# Side-chain replacements in a minibinder against a bacterial DUF433 domain-containing protein

The target was a bacterial DUF433 domain-containing protein.

Target sequence: MPFIFPIAAQSVPLAKNADGVILVGGTRVTLETLIHAFQQGATAEEIAAQYSSLDLADVYAVISYYLRNRDEIDRYLEQQQQLAKGVRAENEQRFPSAGLRDRLLARQKDRSR

Starting binder sequence: SEEEVEEAVEEELAFRRREAREFIRETTRKEGLSPEQERDLRELFRESRPEWVARVRERARRAAQ

A model of the two together, with the target as the first chain:
């Protein structure tokens, strides 16, 4: 008897977390991380090896989705990068890394008095 | 388009929370902060939150107009 399997749509393994970050396959790996690795020339197998929490099928599904939606996803990733750069600069300005440990130590001593 | 403004605000606030957590984690590692020092840094971010939330909301309203 011939075997026929159902052909059904599958959802892309992407979901936003509570912070609005798009994560892959229920893991902590972000869409940005996966796509950047792919753009640097990594294969899906290399990506799954580097990020051991990822299922290879999910990596292929995301790459396929990216290739079909490249303009939209590239725009999203660029916006995310610009926002992150801006916020990082603000955080460094507010809490400069240089001398931070000493400033926190002094704050601790003031509070204990 | 108040819905668009609120969605943009929530996305930027989520971004800022994530970047603050990353900044604290990296700074703790780089500067060798104690657990108490890390908690103090986290509290400083909390104390500044109302001010920059207001700035985020104002920017989103301007972008929507």
């Amino acid at each position: 008897m011939p075997f026929i399997f159902p052909i059904a749509a599958q959802s892309v393994p992407l979901a936003k977390n509570a912070d609005g970050v798009i994560l892959v396959g229920g893991t902590r790996v972000t869409l940005e991380t996966l796509i950047h690795a792919f753009q640097q020339g990594a294969t899906a197998e290399e990506i799954a090896a580097q990020y051991s929490s990822l299922d290879l099928a999910d990596v292929y599904a995301v790459i396929s989705y990216y290739l079909r939606n490249r303009d939209e996803i590239d725009r999203y990733l660029e916006q995310q990068q610009q926002l992150a750069k801006g916020v990082r600069a603000e955080n460094e300005q507010r809490f400069p890394s240089a001398g931070l440990r000493d400033r926190l130590l002094a704050r601790q001593k003031d509070r204990s008095r | 388009s108040e819905e668009e403004v609120e969605e943009a605000v929530e996305e930027e606030l989520a971004f800022r929370r994530r970047e603050a957590r990353e900044f604290i984690r990296e700074t703790t590692r780089k500067e060798g902060l104690s657990p108490e020092q890390e908690r103090d840094l986290r509290e400083l971010f909390r104390e500044s939150r109302p001010e920059w939330v207001a700035r985020v909301r104002e920017r989103a309203r301007r972008a929507a107009q």

All structures and binding changes were computational predictions, not laboratory measurements.

## 1. F15→Y/R16→H

In the binder's first helix, F15 rested on target L83, while R16 touched target V87 and formed a salt bridge with E90. With F15→Y/R16→H, computed binding went down, and the starting design remained the running best. The mutant could not be placed reliably on the target, so no contacts explained the drop.

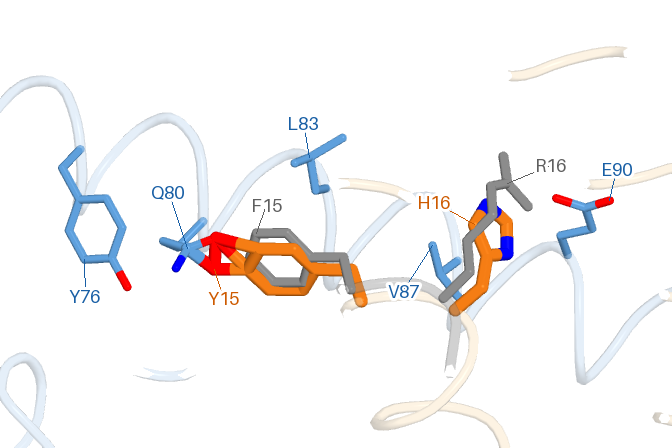
F15→Y/R16→H near target L83, V87 and E90, with old side chains gray, new ones orange and target residues blue. In every panel, a dashed line is a polar contact in that particular model; the text follows the consensus of the predictions, so the two can differ.

## 2. A20→N/Q37→E/L44→M

Binder A20 grazed target N91. In the second helix, Q37 touched target R101 and L104 and hydrogen-bonded to the R101 backbone, while L44 lay against target F95 and R107. This mutant was a better predicted binder and became the running best. N20 hydrogen-bonded to target N91, E37 formed a salt bridge with target R101, and M44 kept the leucine's partners. Either new polar pairing could have helped.

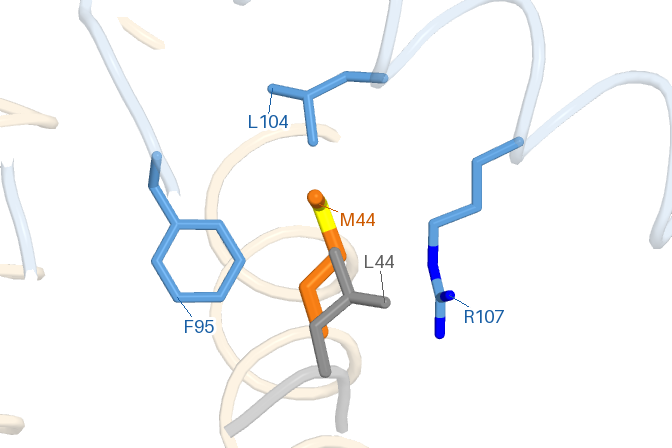
L44→M beside target F95, L104 and R107.

## 3. F45→V

F45, in the binder's second helix, leaned on target N91 and F95. Computed binding went up with valine, and the replacement was kept. V45 touched only target F95; elsewhere, binder E43 gained a salt bridge to target R111, and binder F23 left target E92. The smaller side chain may have let the helices settle more comfortably.

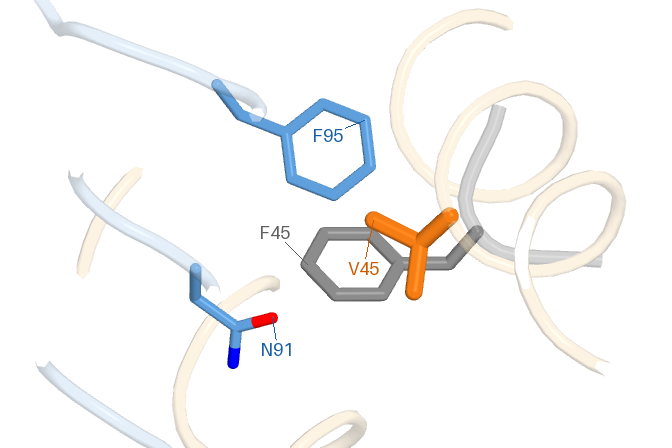
F45→V beside target N91 and F95.

## 4. R21→M/L33→M/E37→L

Binder R21 and E37 formed salt bridges with target D19 and R101, respectively, and loop residue L33 sat against target R101 and L104. Computed binding went down sharply, and the mutant was dropped. No dependable bound arrangement emerged. Losing two charge pairs was a plausible cause, though the loop replacement could also have mattered.

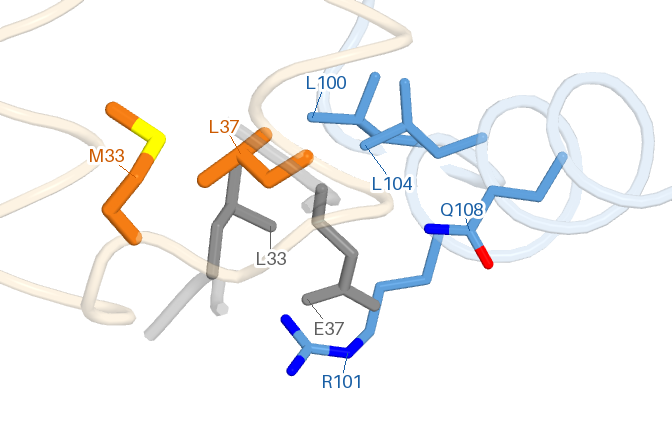
L33→M/E37→L, overlaid on the earlier design's pose, near target R101 and L104.

## 5. A14→L/D40→A/W52→R

Binder A14 brushed target D19, D40 had a hydrogen bond to target Q108 and a salt bridge to R111, and W52 had no consistent partner. Computed binding was about the same, so the running best stood. L14 rested on target D19, A40 lay against target L104 and Q108, and R52 found no steady contact. New packing may have offset the lost polar interactions.

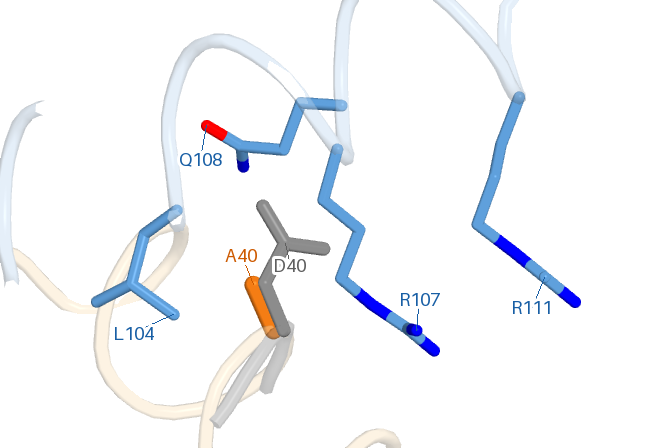
D40→A among target L104, R107, Q108 and R111.

## 6. N20→A

Binder N20 hydrogen-bonded to target N91. Restoring alanine gave a poorer predicted binder, and asparagine stayed. A20 scarcely reached target N91, and binder E12 and F15 lost contact with target L83 and Q80, respectively, although binder F23 regained target E92. This single replacement isolated a contribution from N20, probably through its amide's hydrogen bond.

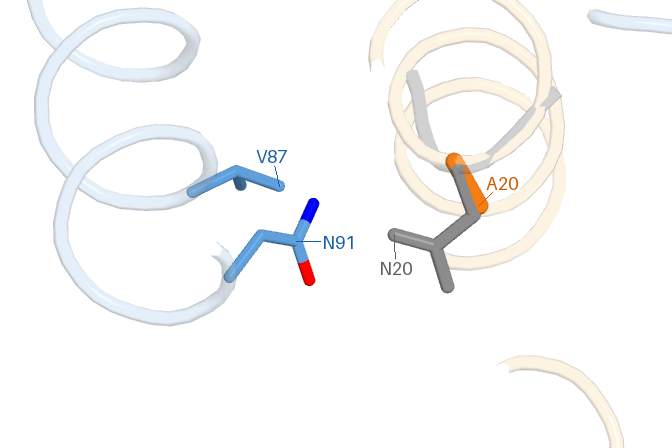
N20→A beside target V87 and N91.

## 7. E19→V/F23→H/R39→Q

Binder E19 lay on target A84 and V87, F23 covered target N91 and F95, and R39 sat near the similarly charged target R111. The mutant was a far poorer predicted binder and was set aside. V19 kept the glutamate's partners, Q39 had no steady contact, and H23 touched target R88 and hydrogen-bonded to N91 but left F95. Lost aromatic packing or the missing E19 charge may have outweighed the gains, which included a salt bridge from binder E26 to target R88.

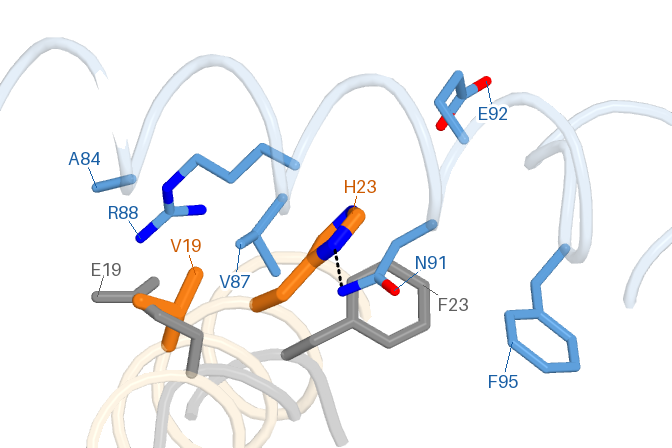
E19→V/F23→H near target A84, V87, R88, N91 and F95.

## 8. E43→W/E47→D

Both binder glutamates formed salt bridges with target R107, and E43 also paired with target R111. Replacing them sent computed binding down, so both stayed. D47 still paired with target R107, whereas W43 merely lay against target R111. This arginine-rich patch probably preferred a negative charge to an aromatic ring, though shortening residue 47 may also have cost something.

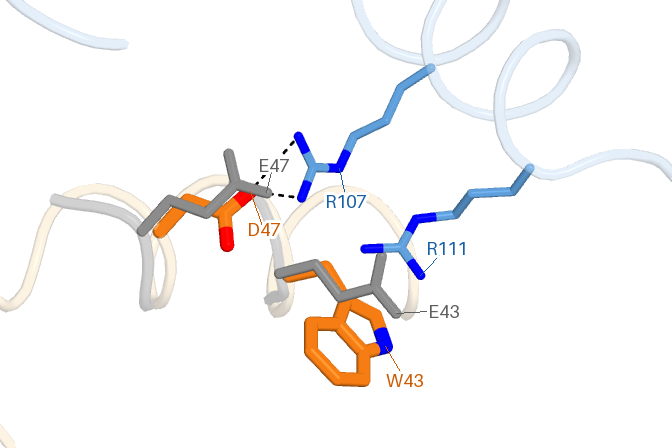
E43→W/E47→D beside target R107 and R111.

## 9. R21→N/E47→W/R55→A

Binder R21, E47 and R55 formed salt bridges with target D19, R107 and E90, respectively; R55 also sat near the positive target R94. Computed binding went down steeply, and nothing was carried forward. The mutant's position on the target was uncertain, perhaps because it had lost charge pairs across the whole site.

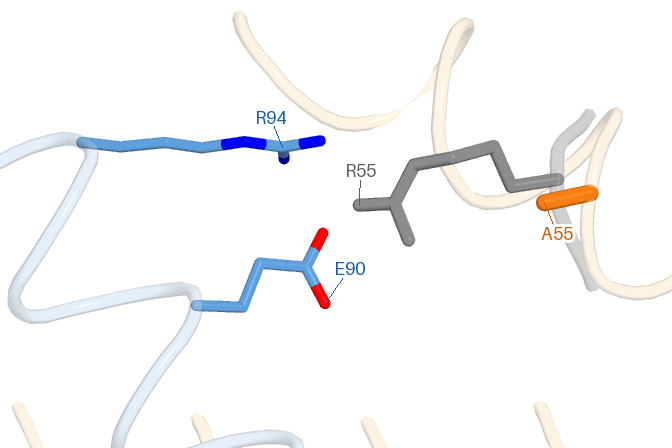
R55→A beside target E90 and R94.

## 10. E19→D

Binder E19 rested against target A84 and V87. Aspartate made a much poorer predicted binder, so glutamate was retained. The prediction gave no trustworthy placement. Since the charge was unchanged, the extra methylene of glutamate probably mattered, whether for packing, for reach or for its greater tendency to form a helix.

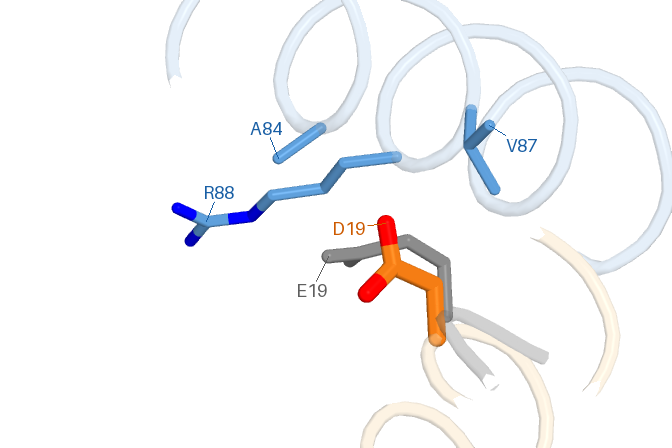
E19→D near target A84, V87 and R88.

## 11. R16→K/N20→R

Binder R16 touched target V87 and paired with E90, while N20 hydrogen-bonded to target N91. Computed binding went far down, leaving the running best unchanged. K16 preserved the arginine's contacts, but R20 traded the hydrogen bond for a salt bridge with target E90. That suggested position 20 as the larger problem, without isolating it.

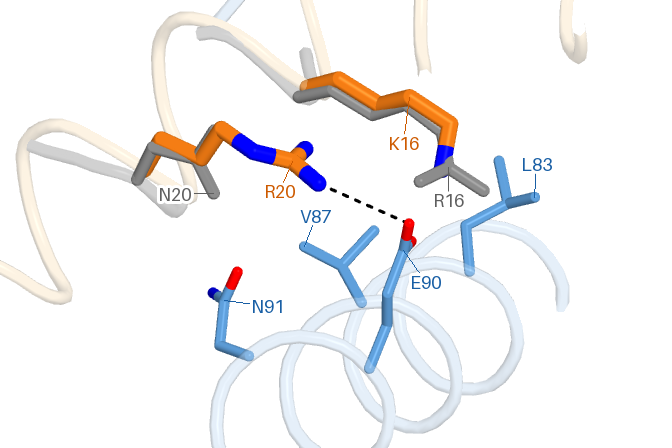
R16→K/N20→R near target V87, E90 and N91.

## 12. E47→Q

Binder E47 formed a salt bridge with target R107. The glutamine mutant was a poorer predicted binder and was not kept. Q47 still hydrogen-bonded to target R107, but binder E43 lost its bridge to target R111. Because glutamine is nearly the size of glutamate, the missing charge was the likely cause.

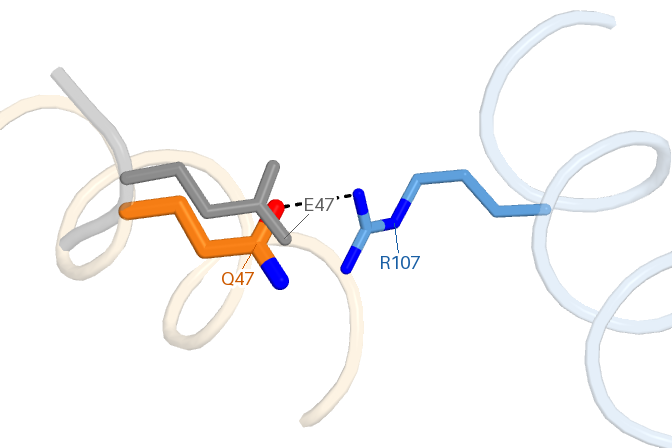
E47→Q beside target R107.

## 13. N20→Q/D40→R

Binder N20 hydrogen-bonded to target N91, and D40 engaged target Q108 and R111. With both replaced, computed binding went down markedly, and the mutant was discarded. Q20 only skimmed target N91, while R40 lay against target L104, R107 and Q108. The longer amide may have fitted poorly, and the added positive charge may have been unwelcome among the target's arginines.

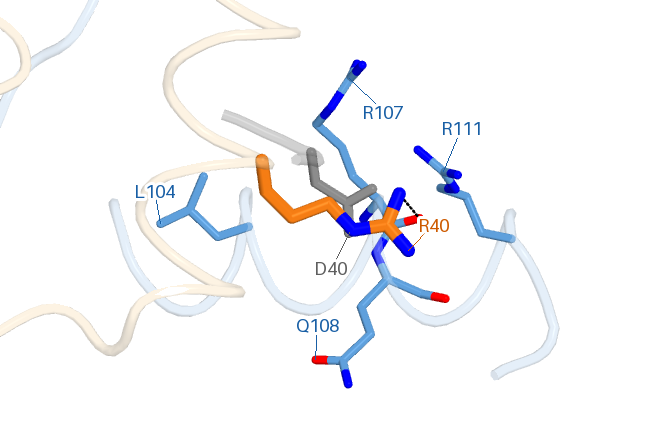
D40→R among target L104, R107, Q108 and R111.

## 14. F15→V/D40→A/W52→R

Binder F15 touched target Q80, L83 and A84, D40 engaged target Q108 and R111, and W52 lacked a steady partner. Computed binding went up, making this the running best. V15 sat on target L83 and A84, and binder E11 and R18 gained hydrogen bonds to target Q80. A40 touched target L104 and Q108, and R52 paired with target E90 despite the nearby positive R94.

Mutant 5 had included D40→A/W52→R without a net gain, which pointed toward F15→V, though the two mutants also differed at position 14. Removing the ring may have opened access to target Q80.

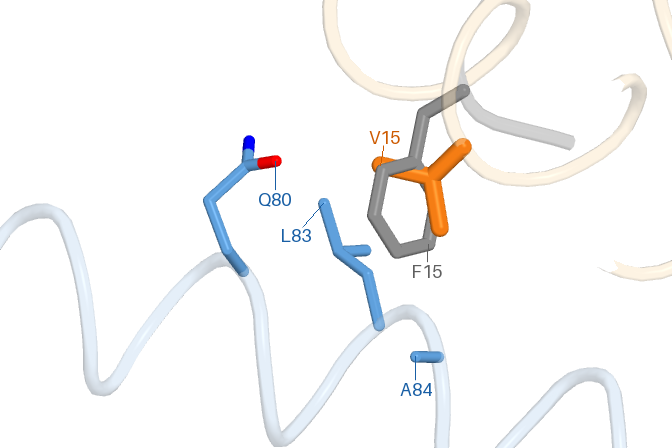
F15→V beside target Q80, L83 and A84.

## 15. E11→N/E37→D/L41→K

Binder E11 paired with target K16 and hydrogen-bonded to Q80, E37 paired with target R101, and L41 nestled against target F95 and L104. The result was a far poorer predicted binder, and the running best held. No convincing complex was predicted. Putting lysine against hydrophobic residues was a likely penalty, as was removing one acid and shortening another.

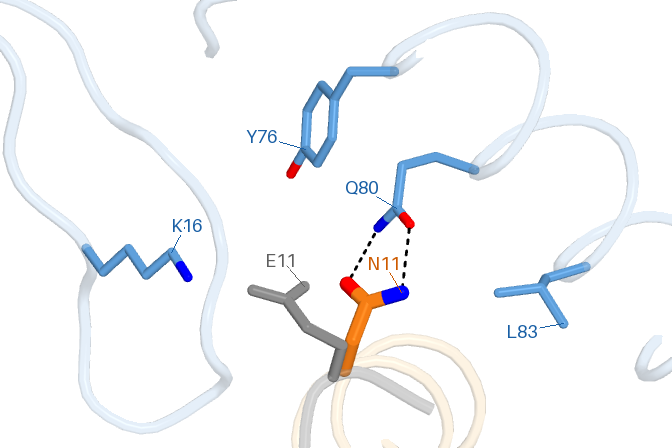
E11→N near target K16, Y76, Q80 and L83.

## 16. A14→L/R16→L

Binder A14 hardly reached target D19, while R16 touched target V87 and paired with E90. The two leucines made a better predicted binder and were kept. L14 rested on target D19 and L16 on target V87. Binder R17 gained a salt bridge to target D19 and a hydrogen bond to the A18 backbone, and binder E19 reached target R88, though binder M44 and S48 lost hydrogen bonds to target R94. The first helix may have seated more snugly, with binder R52 and R55 still satisfying target E90.

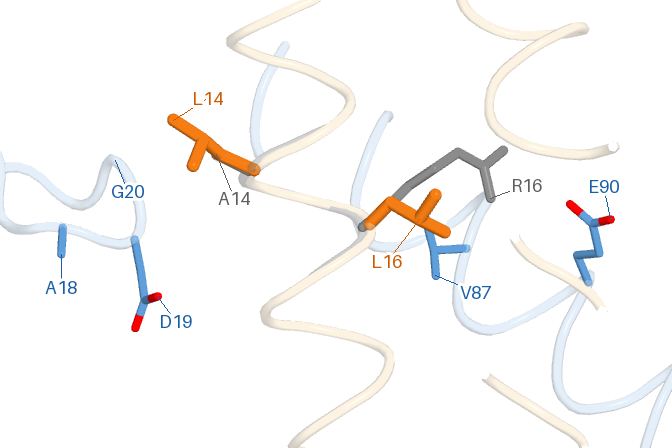
A14→L/R16→L near target A18, D19, V87 and E90.

## The overall best and what the target favored

Mutant 16 was the overall best, a far better predicted binder than the start. It carried A14→L/F15→V/R16→L/A20→N/Q37→E/D40→A/L44→M/F45→V/W52→R.

Final sequence: SEEEVEEAVEEELLVLRRENREFIRETTRKEGLSPEEERALREMVRESRPERVARVRERARRAAQ

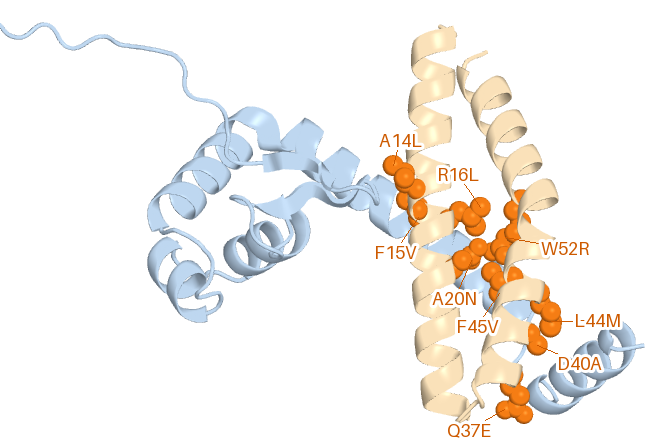
The final complex, with the target pale blue, the binder pale orange and side chains that differ from the start as orange spheres.

The predictions favored aliphatic side chains at binder positions 15 and 16, facing target L83, A84 and V87. Binder F23, L33, L41, M44 and V45 covered a second hydrophobic patch around target F95 and L104. Single replacements gave the firmest preferences: valine over phenylalanine at 45, asparagine over alanine at 20, glutamate over aspartate at 19, and glutamate over glutamine at 47.

Around those patches, the favored design matched charges. Binder E11 faced target K16, E19 faced target R88, E37 faced target R101, and E43 and E47 faced target R107 and R111. Binder arginines 17 and 21 met target D19, while 52 and 55 met target E90.

The predictions argued against shortening binder E19 or neutralizing E47. Less directly, through combined replacements, they also disfavored enlarging N20, putting polar residues at 23 or 41, and removing several charge pairs at once. Not every salt bridge was needed, however: those of binder R16 and D40 gave way to nonpolar contacts in mutants whose computed binding went up.